A tyrosine flanked by two phenylalanines marks this site on an OB domain-containing protein from a Thermoplasmatota archaeon. The rest of the site is rich in acidic side chains.

Target sequence: MSRVKELYQLVSDIYSEDEFEETLEEKRDEFDGYFDDEALAHIIVAEEGRNEEAIDDIKDVEVGEECTVEGEIIDLGTLRTFENEDGEGKVRNVRIDDGTGTIKVVFWNEETEMVKEEFELGTKIRVINGYVQDKGYGKQLTTGRGGEIEVMEEDRRKKD

Starting minibinder, 64 residues: SRRREKVMELIEEVRRRAQSIPDAEKAERLFAKVMELVEKGILSDRTVESMLKAILKILEKAAQ

In silico complex, binder last:
């Protein structure tokens, strides 16, 4: 699915496909044809207040940013425990693939229960407002700055 | 953030180059429209960066 079609889905309750395409054409004219349709679609989505629902490509995220990405789990790390002055801590990592790249997602403490109870290889998850960091092992996502993890609904027939 | 810093650098570069290039009116008009969207706070830095780079390409061609 093209990026423009993905962005259209964020406003498909407001625009028909024909209306969205007409609005794209109006934006092309407004900007003299110098911006591609992806950029113009982002403007339309943002003007409708839906830009926070946009899904970022993993290949494009950068350290120090917040992003929302969505991908299938391709690797499940092991649960690790550690102790600190406040008690026992837990950490578990997974790696997700969105077709543009892969990234490690770090789960802390109670978040690790979600991994145990809900995740398997192929599970699709959305990391909402995840923070991108690099601790010397490559880019990774965490939710420690107010992000959220959502398990995406799957076709139940595939689980059979 | 690194992308925010890049966006700020690109904004300054557009302003600087537009002042030195004789036929910059189109780039300046587009820049003004982009800056209106930036002021509203409705565009992500990623989208703004892409737009600013496109404006710089217009300025580069106009300088040739």
């Amino acid at each position: 699915m093209s990026r423009v079609k993905e962005l259209y889905q964020l406003v498909s309750d407001i625009y028909s496909e024909d209306e969205f395409e007409e609005t794209l054409e109006e934006k092309r004219d407004e900007f003299d044809g110098y911006f591609d349709d992806e950029a113009l679609a982002h403007i339309i989505v943002a003007e409708e207040g839906r830009n926070e629902e946009a899904i970022d490509d993993i290949k494009d995220v950068e350290v120090g940013e917040e992003c929302t990405v969505e991908g299938e789990i391709i690797d499940l790390g092991t649960l690790r425990t550690f102790e600190n002055e406040d008690g026992e801590g837990k950490v578990r990592n997974v790696r997700i693939d969105d077709g543009t790249g892969t990234i490690k997602v770090v789960f802390w403490n109670e978040e690790t229960e979600m991994v145990k109870e809900e995740f398997e290889l192929g599970t699709k998850i959305r990391v909402i407002n995840g923070y991108v960091q690099d601790k010397g092992y490559g880019k990774q996502l965490t939710t420690g700055r107010g992000g959220e993890i959502e398990v995406m609904e799957e076709d139940r027939r595939k689980k059979d | 953030s690194r992308r925010r810093e890049k966006v700020m650098e690109l904004i300054e570069e557009v302003r600087r180059r537009a002042q030195s290039i004789p036929d910059a009116e189109k780039a300046e008009r587009l820049f003004a429209k982009v800056m209106e969207l930036v002021e509203k706070g409705i565009l992500s830095d990623r989208t703004v960066e892409s737009m600013l780079k496109a404006i710089l390409k217009i300025l580069e061609k106009a300088a040739q």

All structures and binding effects described here were inferred by computation, and none was observed in an experiment.

In the starting model, the binder's second and third helices covered target Phe31, Tyr34, Phe35 and Ile43, while binder Arg3, Arg29, Lys33 and Arg46 formed salt bridges with target carboxylates. Each mutant was built on the current lead, initially the starting design, and compared with it.

## Mutant 1

Were the binder to take on Arg29Tyr and Leu37Gly, the predicted result would be a loss of binding. In the second helix, Arg29 had paired with target Asp32, and Leu37 had rested against target Ile43. The mutant could not be placed reliably on the target. Glycine removes a hydrophobic side chain and tends to destabilize helices, which may have contributed.

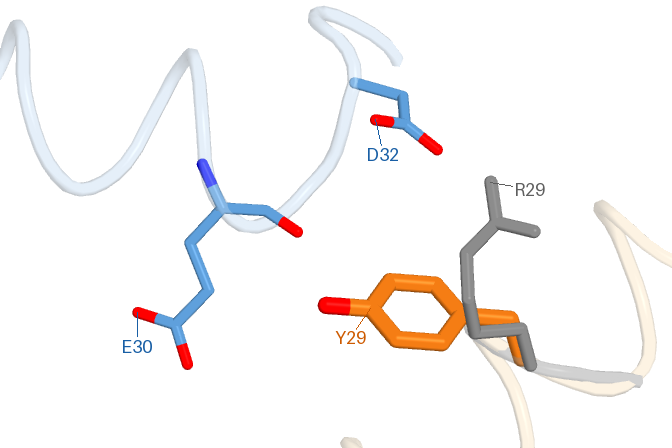
Arg29Tyr overlaid on the earlier pose near target Glu30 and Asp32, with the old side chain gray, the new one orange and target residues blue. Each close-up shows one of several predicted models, with close polar atoms joined by dashes; some don't hold up in repeat predictions, and the text doesn't count them.

## Mutant 2

The affinity of the Lys33Asn and Arg46Lys mutant probably sank below that of the current lead. Lys33 had lain against target Phe31 and paired with target Glu30, while Arg46 had bridged target Asp56 and Glu65. No dependable binding mode emerged. Asparagine is short and uncharged and may have served poorly in place of Lys33, though the two edits could not be separated.

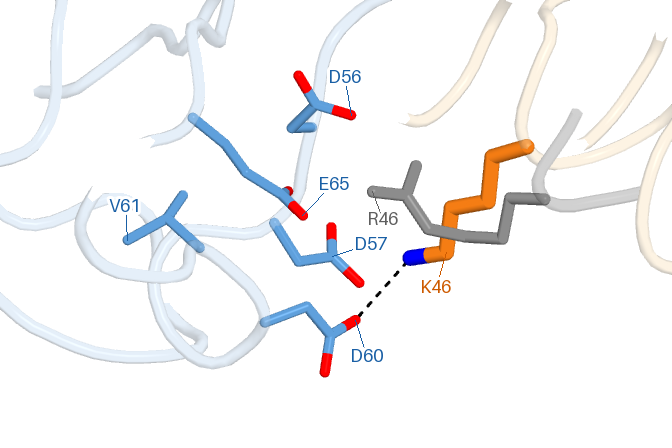
Arg46Lys with target Asp56, Asp60 and Glu65.

## Mutant 3

The mutant carrying Ser1Tyr, Leu43Glu and Met51Trp was predicted to bind the target worse. Ser1 had only grazed the target, but Leu43 had contacted target Ile43, and Met51 had lain against target Phe35 and Ile43. The mutant's placement was uncertain. A carboxylate and a bulky indole could each have disturbed this hydrophobic patch.

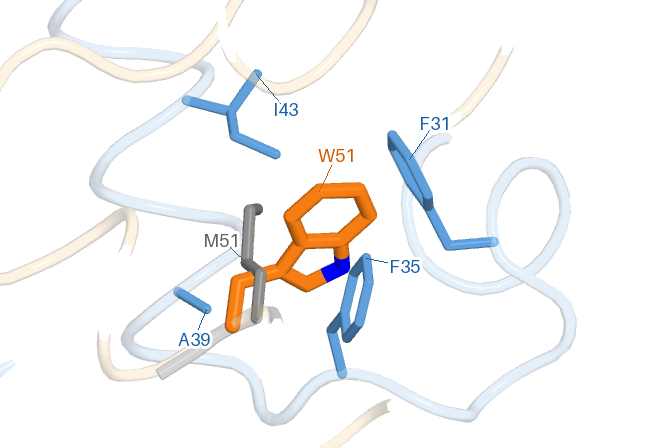
Met51Trp overlaid on the earlier pose among target Phe31, Phe35, Ala39 and Ile43.

## Mutant 4

Computed affinity after Arg3Glu and Val34Ser stood below that of the current lead. Arg3, near the binder's N-terminus, had paired with target Glu65, and Val34, in the second helix, had contacted target Phe35. No reliable complex was obtained. Charge reversal beside an acid and a polar group beside an aromatic ring were both plausible causes.

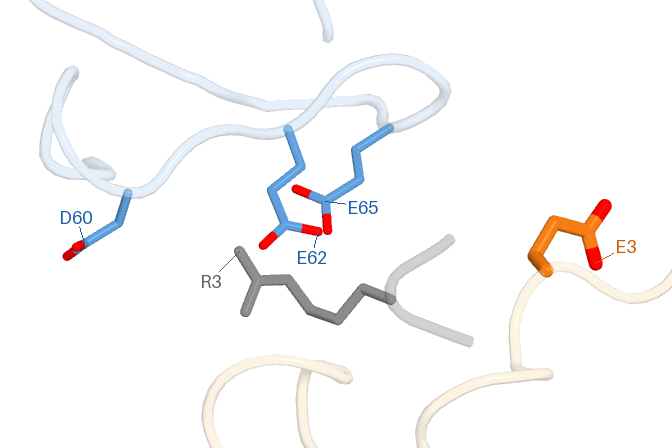
Arg3Glu overlaid on the earlier pose near target Asp60, Glu62 and Glu65.

## Mutant 5

As a variant of the current lead, the Arg29Lys, Ala54Val and Ile58Glu mutant was predicted to be a stronger binder. In the third helix, Ala54 had reached only target Phe35, whereas valine also reached target Tyr34. Glu58 kept the Tyr34 contact that isoleucine had made. Lys29 gave up the salt bridge to target Asp32, which was evidently dispensable.

Binder Leu30 also gained contact with target Phe35, although binder Lys26 and Lys33 loosened against target Tyr34 and Glu30, respectively. Fuller coverage of the aromatic rings may explain the gain. All three edits were carried forward.

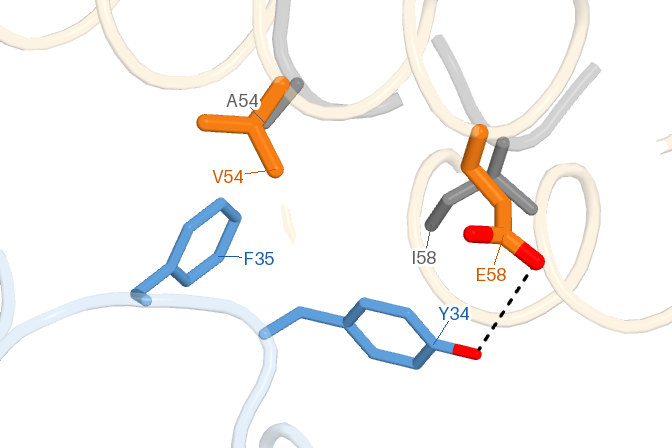
Ala54Val and Ile58Glu with target Tyr34 and Phe35.

## Mutant 6

Adding Ser44His and Glu49Lys was expected to improve binding. Ser44, in the loop before the third helix, had only brushed target Asn51. Histidine hydrogen-bonded to that residue's backbone and to target Asp56, and rested against target Ala54. Glu49 had made no lasting contact, whereas lysine formed salt bridges with target Glu62 and Glu65, a natural match for this acidic surface.

The binder settled into a new position, with its Arg3 leaving target Asp60, Glu62 and Glu65 for target Glu66 and the backbone of Asn129. Both edits entered the current lead.

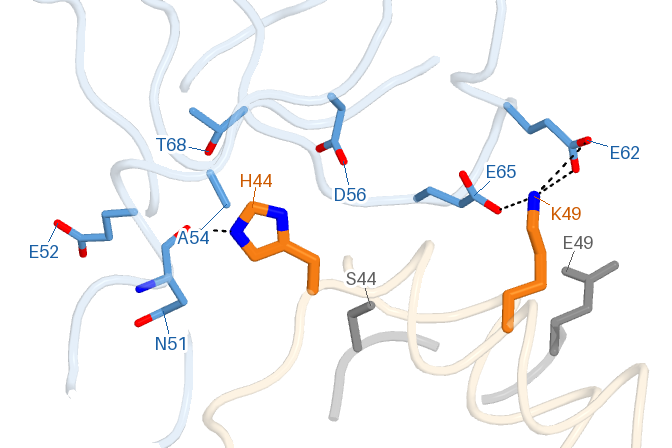
Ser44His and Glu49Lys with target Asn51, Ala54, Asp56, Glu62 and Glu65.

## Mutant 7

The modelled affinity of the Lys26Glu and Arg46His mutant probably rose above that of the current lead. Glu26 still lay against target Tyr34, but lost lysine's hydrogen bond to it and brought a like charge near target Asp32. His46 stayed against target Asp60 without arginine's salt bridges to Asp56 and Asp60.

These local changes did not explain the gain, which may have arisen elsewhere. Binder Arg3 added a main-chain hydrogen bond with target Glu66, and binder His44 and Lys49 fitted more closely against target Asp56 and Glu62, respectively. Both edits were retained.

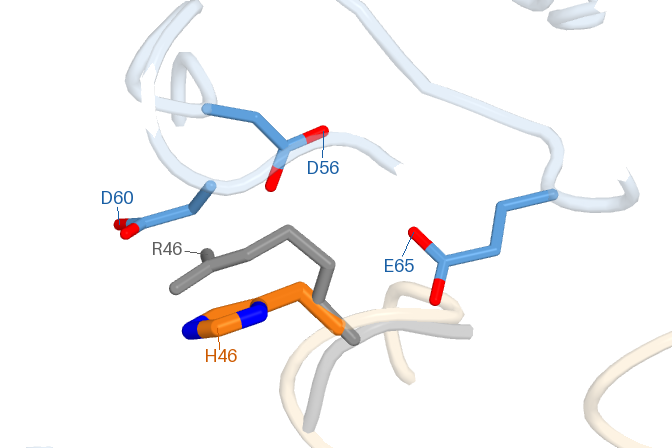
Arg46His with target Asp56, Asp60 and Glu65.

## Mutant 8

The Glu26Phe and His44Arg mutant was predicted to bind much worse. Phe26 scarcely reached target Tyr34. Arg44 hydrogen-bonded to target Thr68 and the backbone of target Asn51, Glu52 and Ala54, but abandoned histidine's bond to Asp56. Binder Arg3 lost its main-chain bond with target Glu66, and binder Thr47 left target Ala39. The longer side chain at position 44 may have won its new bonds at the expense of the overall fit.

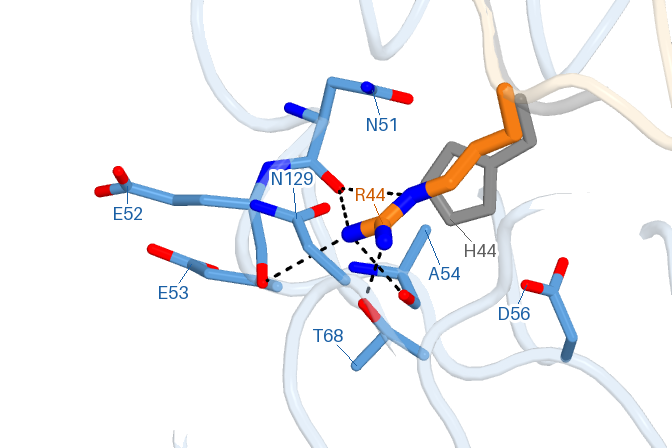
His44Arg with target Asn51, Glu52, Ala54, Asp56 and Thr68.

## Mutant 9

Predicted affinity after Ile42Met and Thr47Val stood about level with that of the current lead. Like isoleucine, Met42 lay against target Ala46 and Glu47 and kept a backbone hydrogen bond to target Asn51. Val47 contacted target Ala39 and His42 as threonine had, suggesting that shape mattered more than the hydroxyl. Binder Leu43 gained contact with target His42, and binder His46 with target Asp56, to no clear benefit. The edits were not kept.

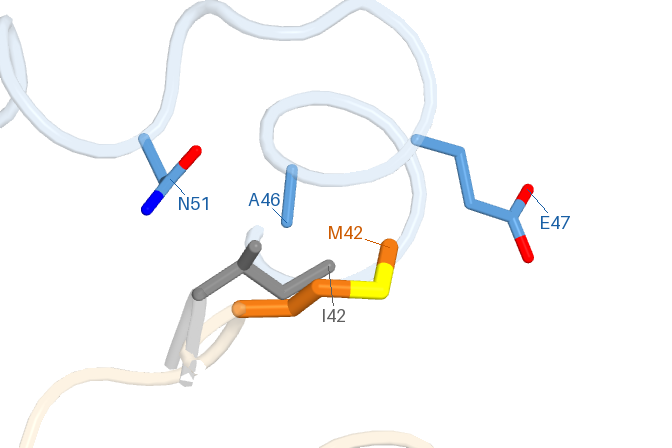
Ile42Met with target Ala46, Glu47 and Asn51.

## Mutant 10

As a variant of the current lead, the Ile42Glu, Lys49Trp and Glu58Leu mutant was a far weaker binder in the model. Glu42 kept the backbone bond to target Asn51 but left target Ala46 and Glu47, perhaps repelled by the latter. Trp49 replaced none of lysine's contacts with target Glu62 and Glu65, while Leu58 still met target Tyr34. The binder moved, and its Arg3 lost its bonds to target Glu66 and Asn129. Positions 42 and 49 were the likelier sources of the loss.

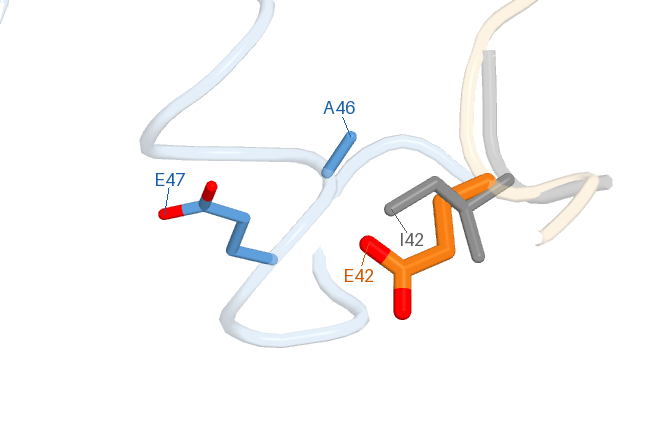
Ile42Glu near target Ala46 and Glu47, with the previous binder overlaid on the new pose.

## Mutant 11

Were the binder to take on Arg3Lys, Lys6Gln and Leu43Glu, a large loss of binding would be expected. Arg3 had paired with target Glu66, contacted target Tyr131 and Gly146, and hydrogen-bonded to the backbone of target Asn129 and Thr143. Lys6 had lain along target Gly64 and Glu65. Lysine lacks arginine's branched array of hydrogen-bond donors, and Glu43 again put charge where leucine had met target Ile43. Either could explain why the mutant found no convincing placement.

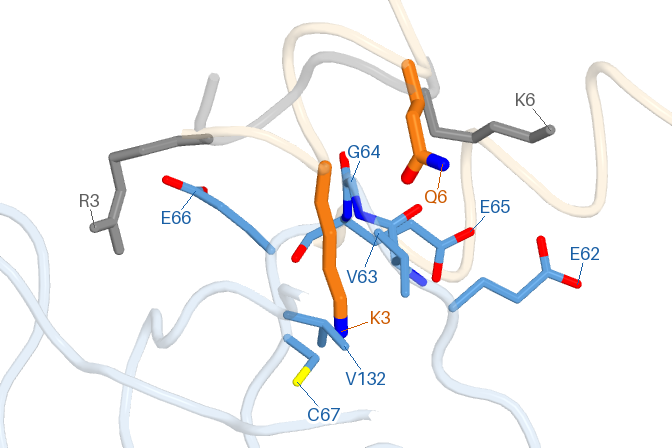
Arg3Lys and Lys6Gln overlaid on the earlier pose beside target Gly64, Glu65 and Glu66.

## Mutant 12

The predicted affinity of the Arg3Glu, Glu26Lys and Asp45Glu mutant sank far below that of the current lead. Glu3 kept none of arginine's contacts. Asp45, early in the third helix, had lain against target Glu65 and Glu66 and bonded to the latter's backbone, but the longer glutamate did neither. Lys26 only skimmed target Tyr34. As the binder shifted, its residues 4 to 6 lost contacts with target Gly64 and Glu66, suggesting that the N-terminal segment had lost its anchor.

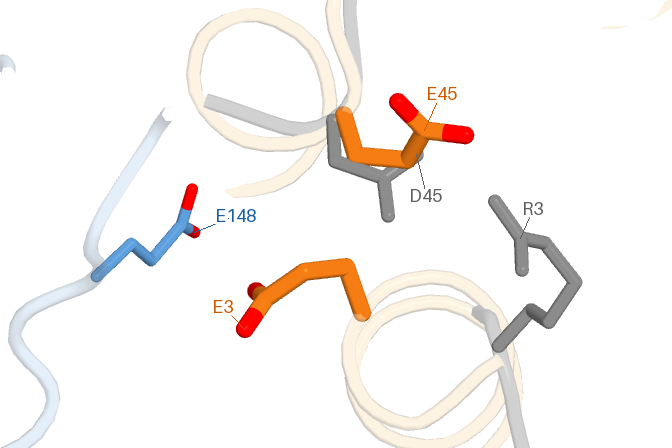
Arg3Glu and Asp45Glu with target Glu148, the previous binder overlaid on the new pose.

## Mutant 13

The Lys6Arg and His44Phe mutant was computed to bind the target much less well. Arg6 lost the main-chain bond to target Gly64 and only brushed Glu65. Phe44 lay against target Asn51 and Glu53, but its ring could not reproduce histidine's hydrogen bonds to Asn51 and Asp56. The binder was displaced, weakening the hold of its Arg3 on target Glu66, Asn129 and Tyr131. A ring alone seemed insufficient at position 44.

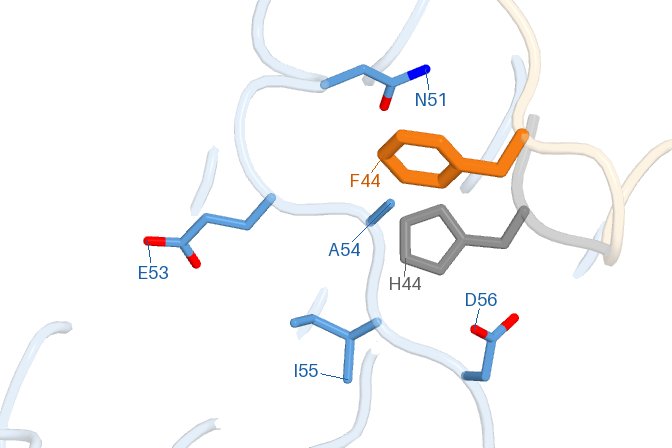
His44Phe with target Asn51, Glu53, Ala54 and Asp56.

## Mutant 14

Expected affinity after Arg2Gln, Arg3Val and Asp45Asn stood far below that of the current lead. Arg2 had been marginal to the interface, but Arg3 and Asp45 had both engaged target Glu66. None of the replacements held a stable contact, and the repositioned binder lost its main-chain bonds to target Gly64. Valine offers neither arginine's reach nor its charge, although Asn45 may have shared responsibility.

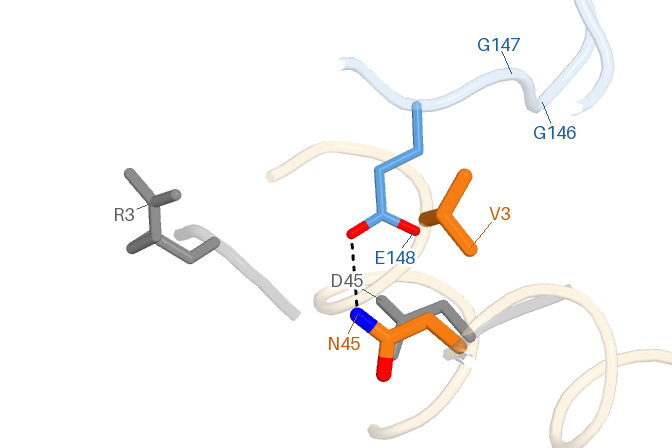
Arg3Val and Asp45Asn with target Gly146, Gly147 and Glu148, the previous binder overlaid on the new pose.

## Mutant 15

As a variant of the current lead, the Arg4Asp and Met51Ala mutant was predicted to be a much weaker binder. Arg4 had lain against target Glu66, and Met51 against target Phe35. The mutant's position could not be established. Aspartate may have been repelled by the glutamate, and alanine may have left a gap beside the ring.

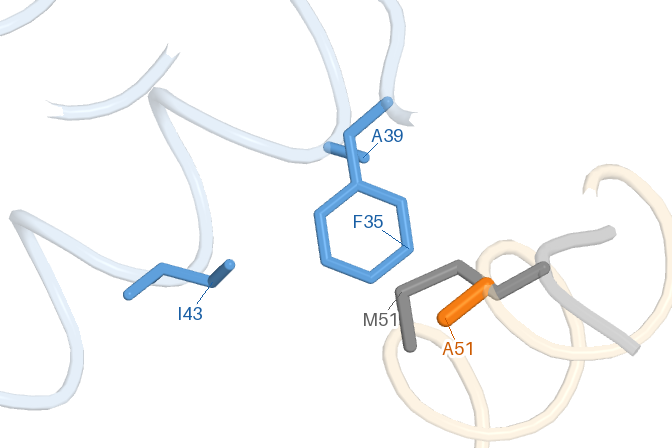
Met51Ala with target Phe35, Ala39 and Ile43.

## Mutant 16

Introducing Lys6Ser and Val54Thr was predicted to cause a large loss of binding. Ser6 retained only a glancing contact with target Gly64. Thr54 kept target Phe35 but lost Tyr34, perhaps because a hydroxyl suited these rings less than a methyl. Binder Arg2 reached target Tyr131, but Arg3 lost its hydrogen bonds to the backbone of target Glu66, Asn129 and Thr143.

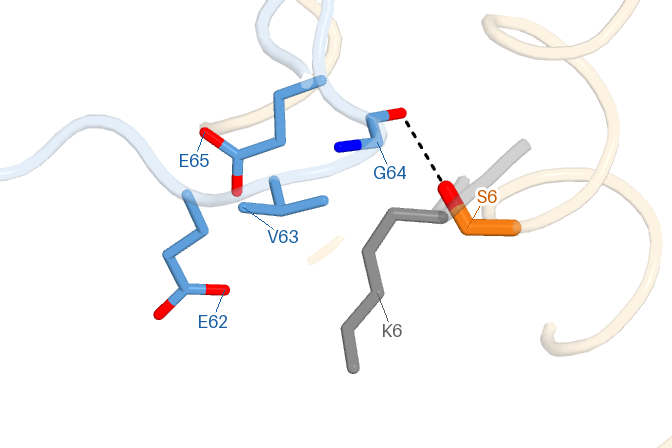
Lys6Ser with target Glu62, Val63, Gly64 and Glu65.

## Mutant 17

The computed affinity of the Arg3Ala and Ile42Arg mutant probably fell below that of the current lead. Ala3 still touched target Glu66 but lacked arginine's salt bridge and hydrogen bonds. Arg42 kept the backbone bond to target Asn51 and traded contact with target Ala46 and Glu47 for a salt bridge to Glu52. The new ion pair apparently did not make up for these losses.

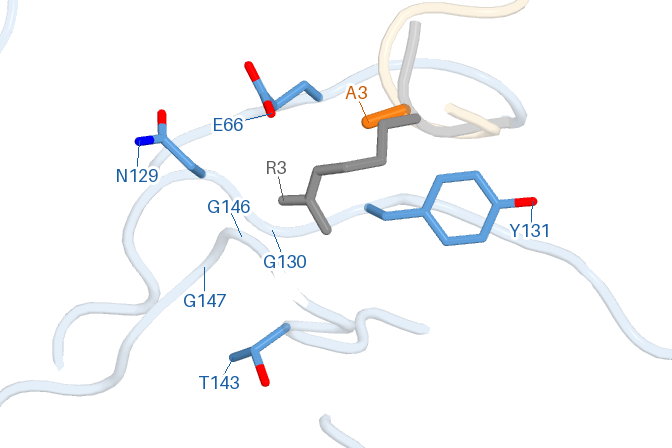
Arg3Ala with target Glu66, Asn129, Tyr131, Thr143 and Gly146.

## Mutant 18

The Arg2Leu and Lys49Glu mutant was predicted to bind far worse. Position 2 remained peripheral, while Glu49 lost the salt bridges to target Glu62 and Glu65. The binder shifted, and its Arg3 came away from target Glu66. Repulsion at position 49 was the likelier cause, consistent with the predicted gain in mutant 6, which had included the opposite edit.

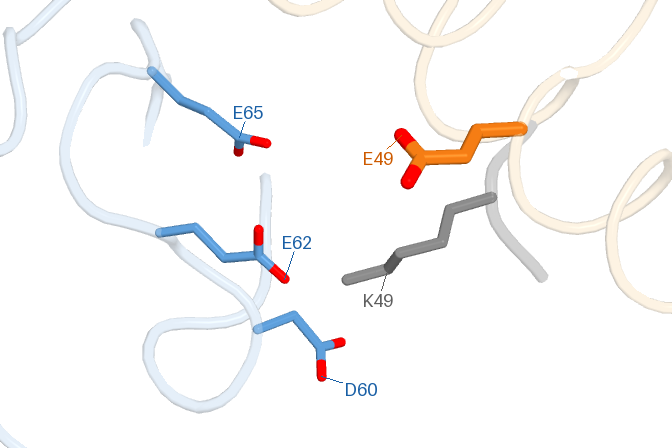
Lys49Glu with target Asp60, Glu62 and Glu65.

## The final design

The best design overall was mutant 7, which carried Lys26Glu, Arg29Lys, Ser44His, Arg46His, Glu49Lys, Ala54Val and Ile58Glu. It was predicted to bind far better than the starting design, and its interface was modelled with confidence.

Final sequence: SRRREKVMELIEEVRRRAQSIPDAEEAEKLFAKVMELVEKGILHDHTVKSMLKVILKELEKAAQ

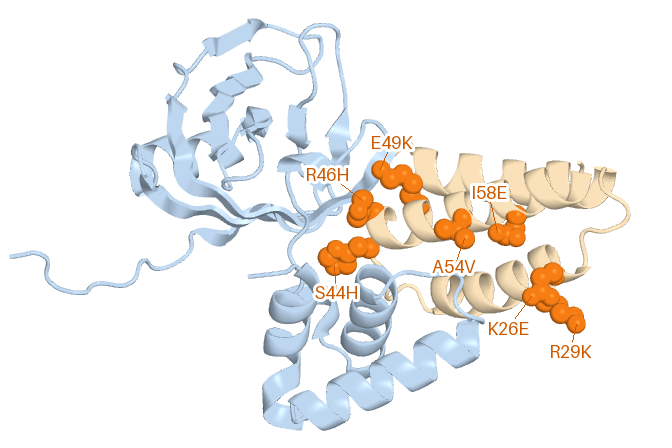
The final complex, with the target pale blue, the binder pale orange and the side chains that differ from the start as orange spheres.

## What the target wants

Because every mutant combined edits, preferences at single positions remained inferences. The predictions favored hydrophobic side chains at binder positions 30, 34, 37, 43, 51 and 54, covering target Phe31, Tyr34, Phe35 and Ile43, with valine at 54 reaching both Tyr34 and Phe35. Position 42 accepted isoleucine or methionine, and position 47 threonine or valine.

On the acidic side, the predictions favored Arg3 at target Glu66 and the nearby backbone, Lys49 at target Glu62 and Glu65, and His44 linking target Asn51 and Asp56. They also favored keeping binder Arg4, Lys6 and Asp45 along the target strand from Gly64 to Glu66. Positive charge was not needed everywhere, since the best design held Glu26 and His46.

The predictions argued against acids at binder positions 3, 4 and 49, charge at 42 or 43, much smaller or bulkier residues in the hydrophobic patch, and replacement of Arg3 or His44.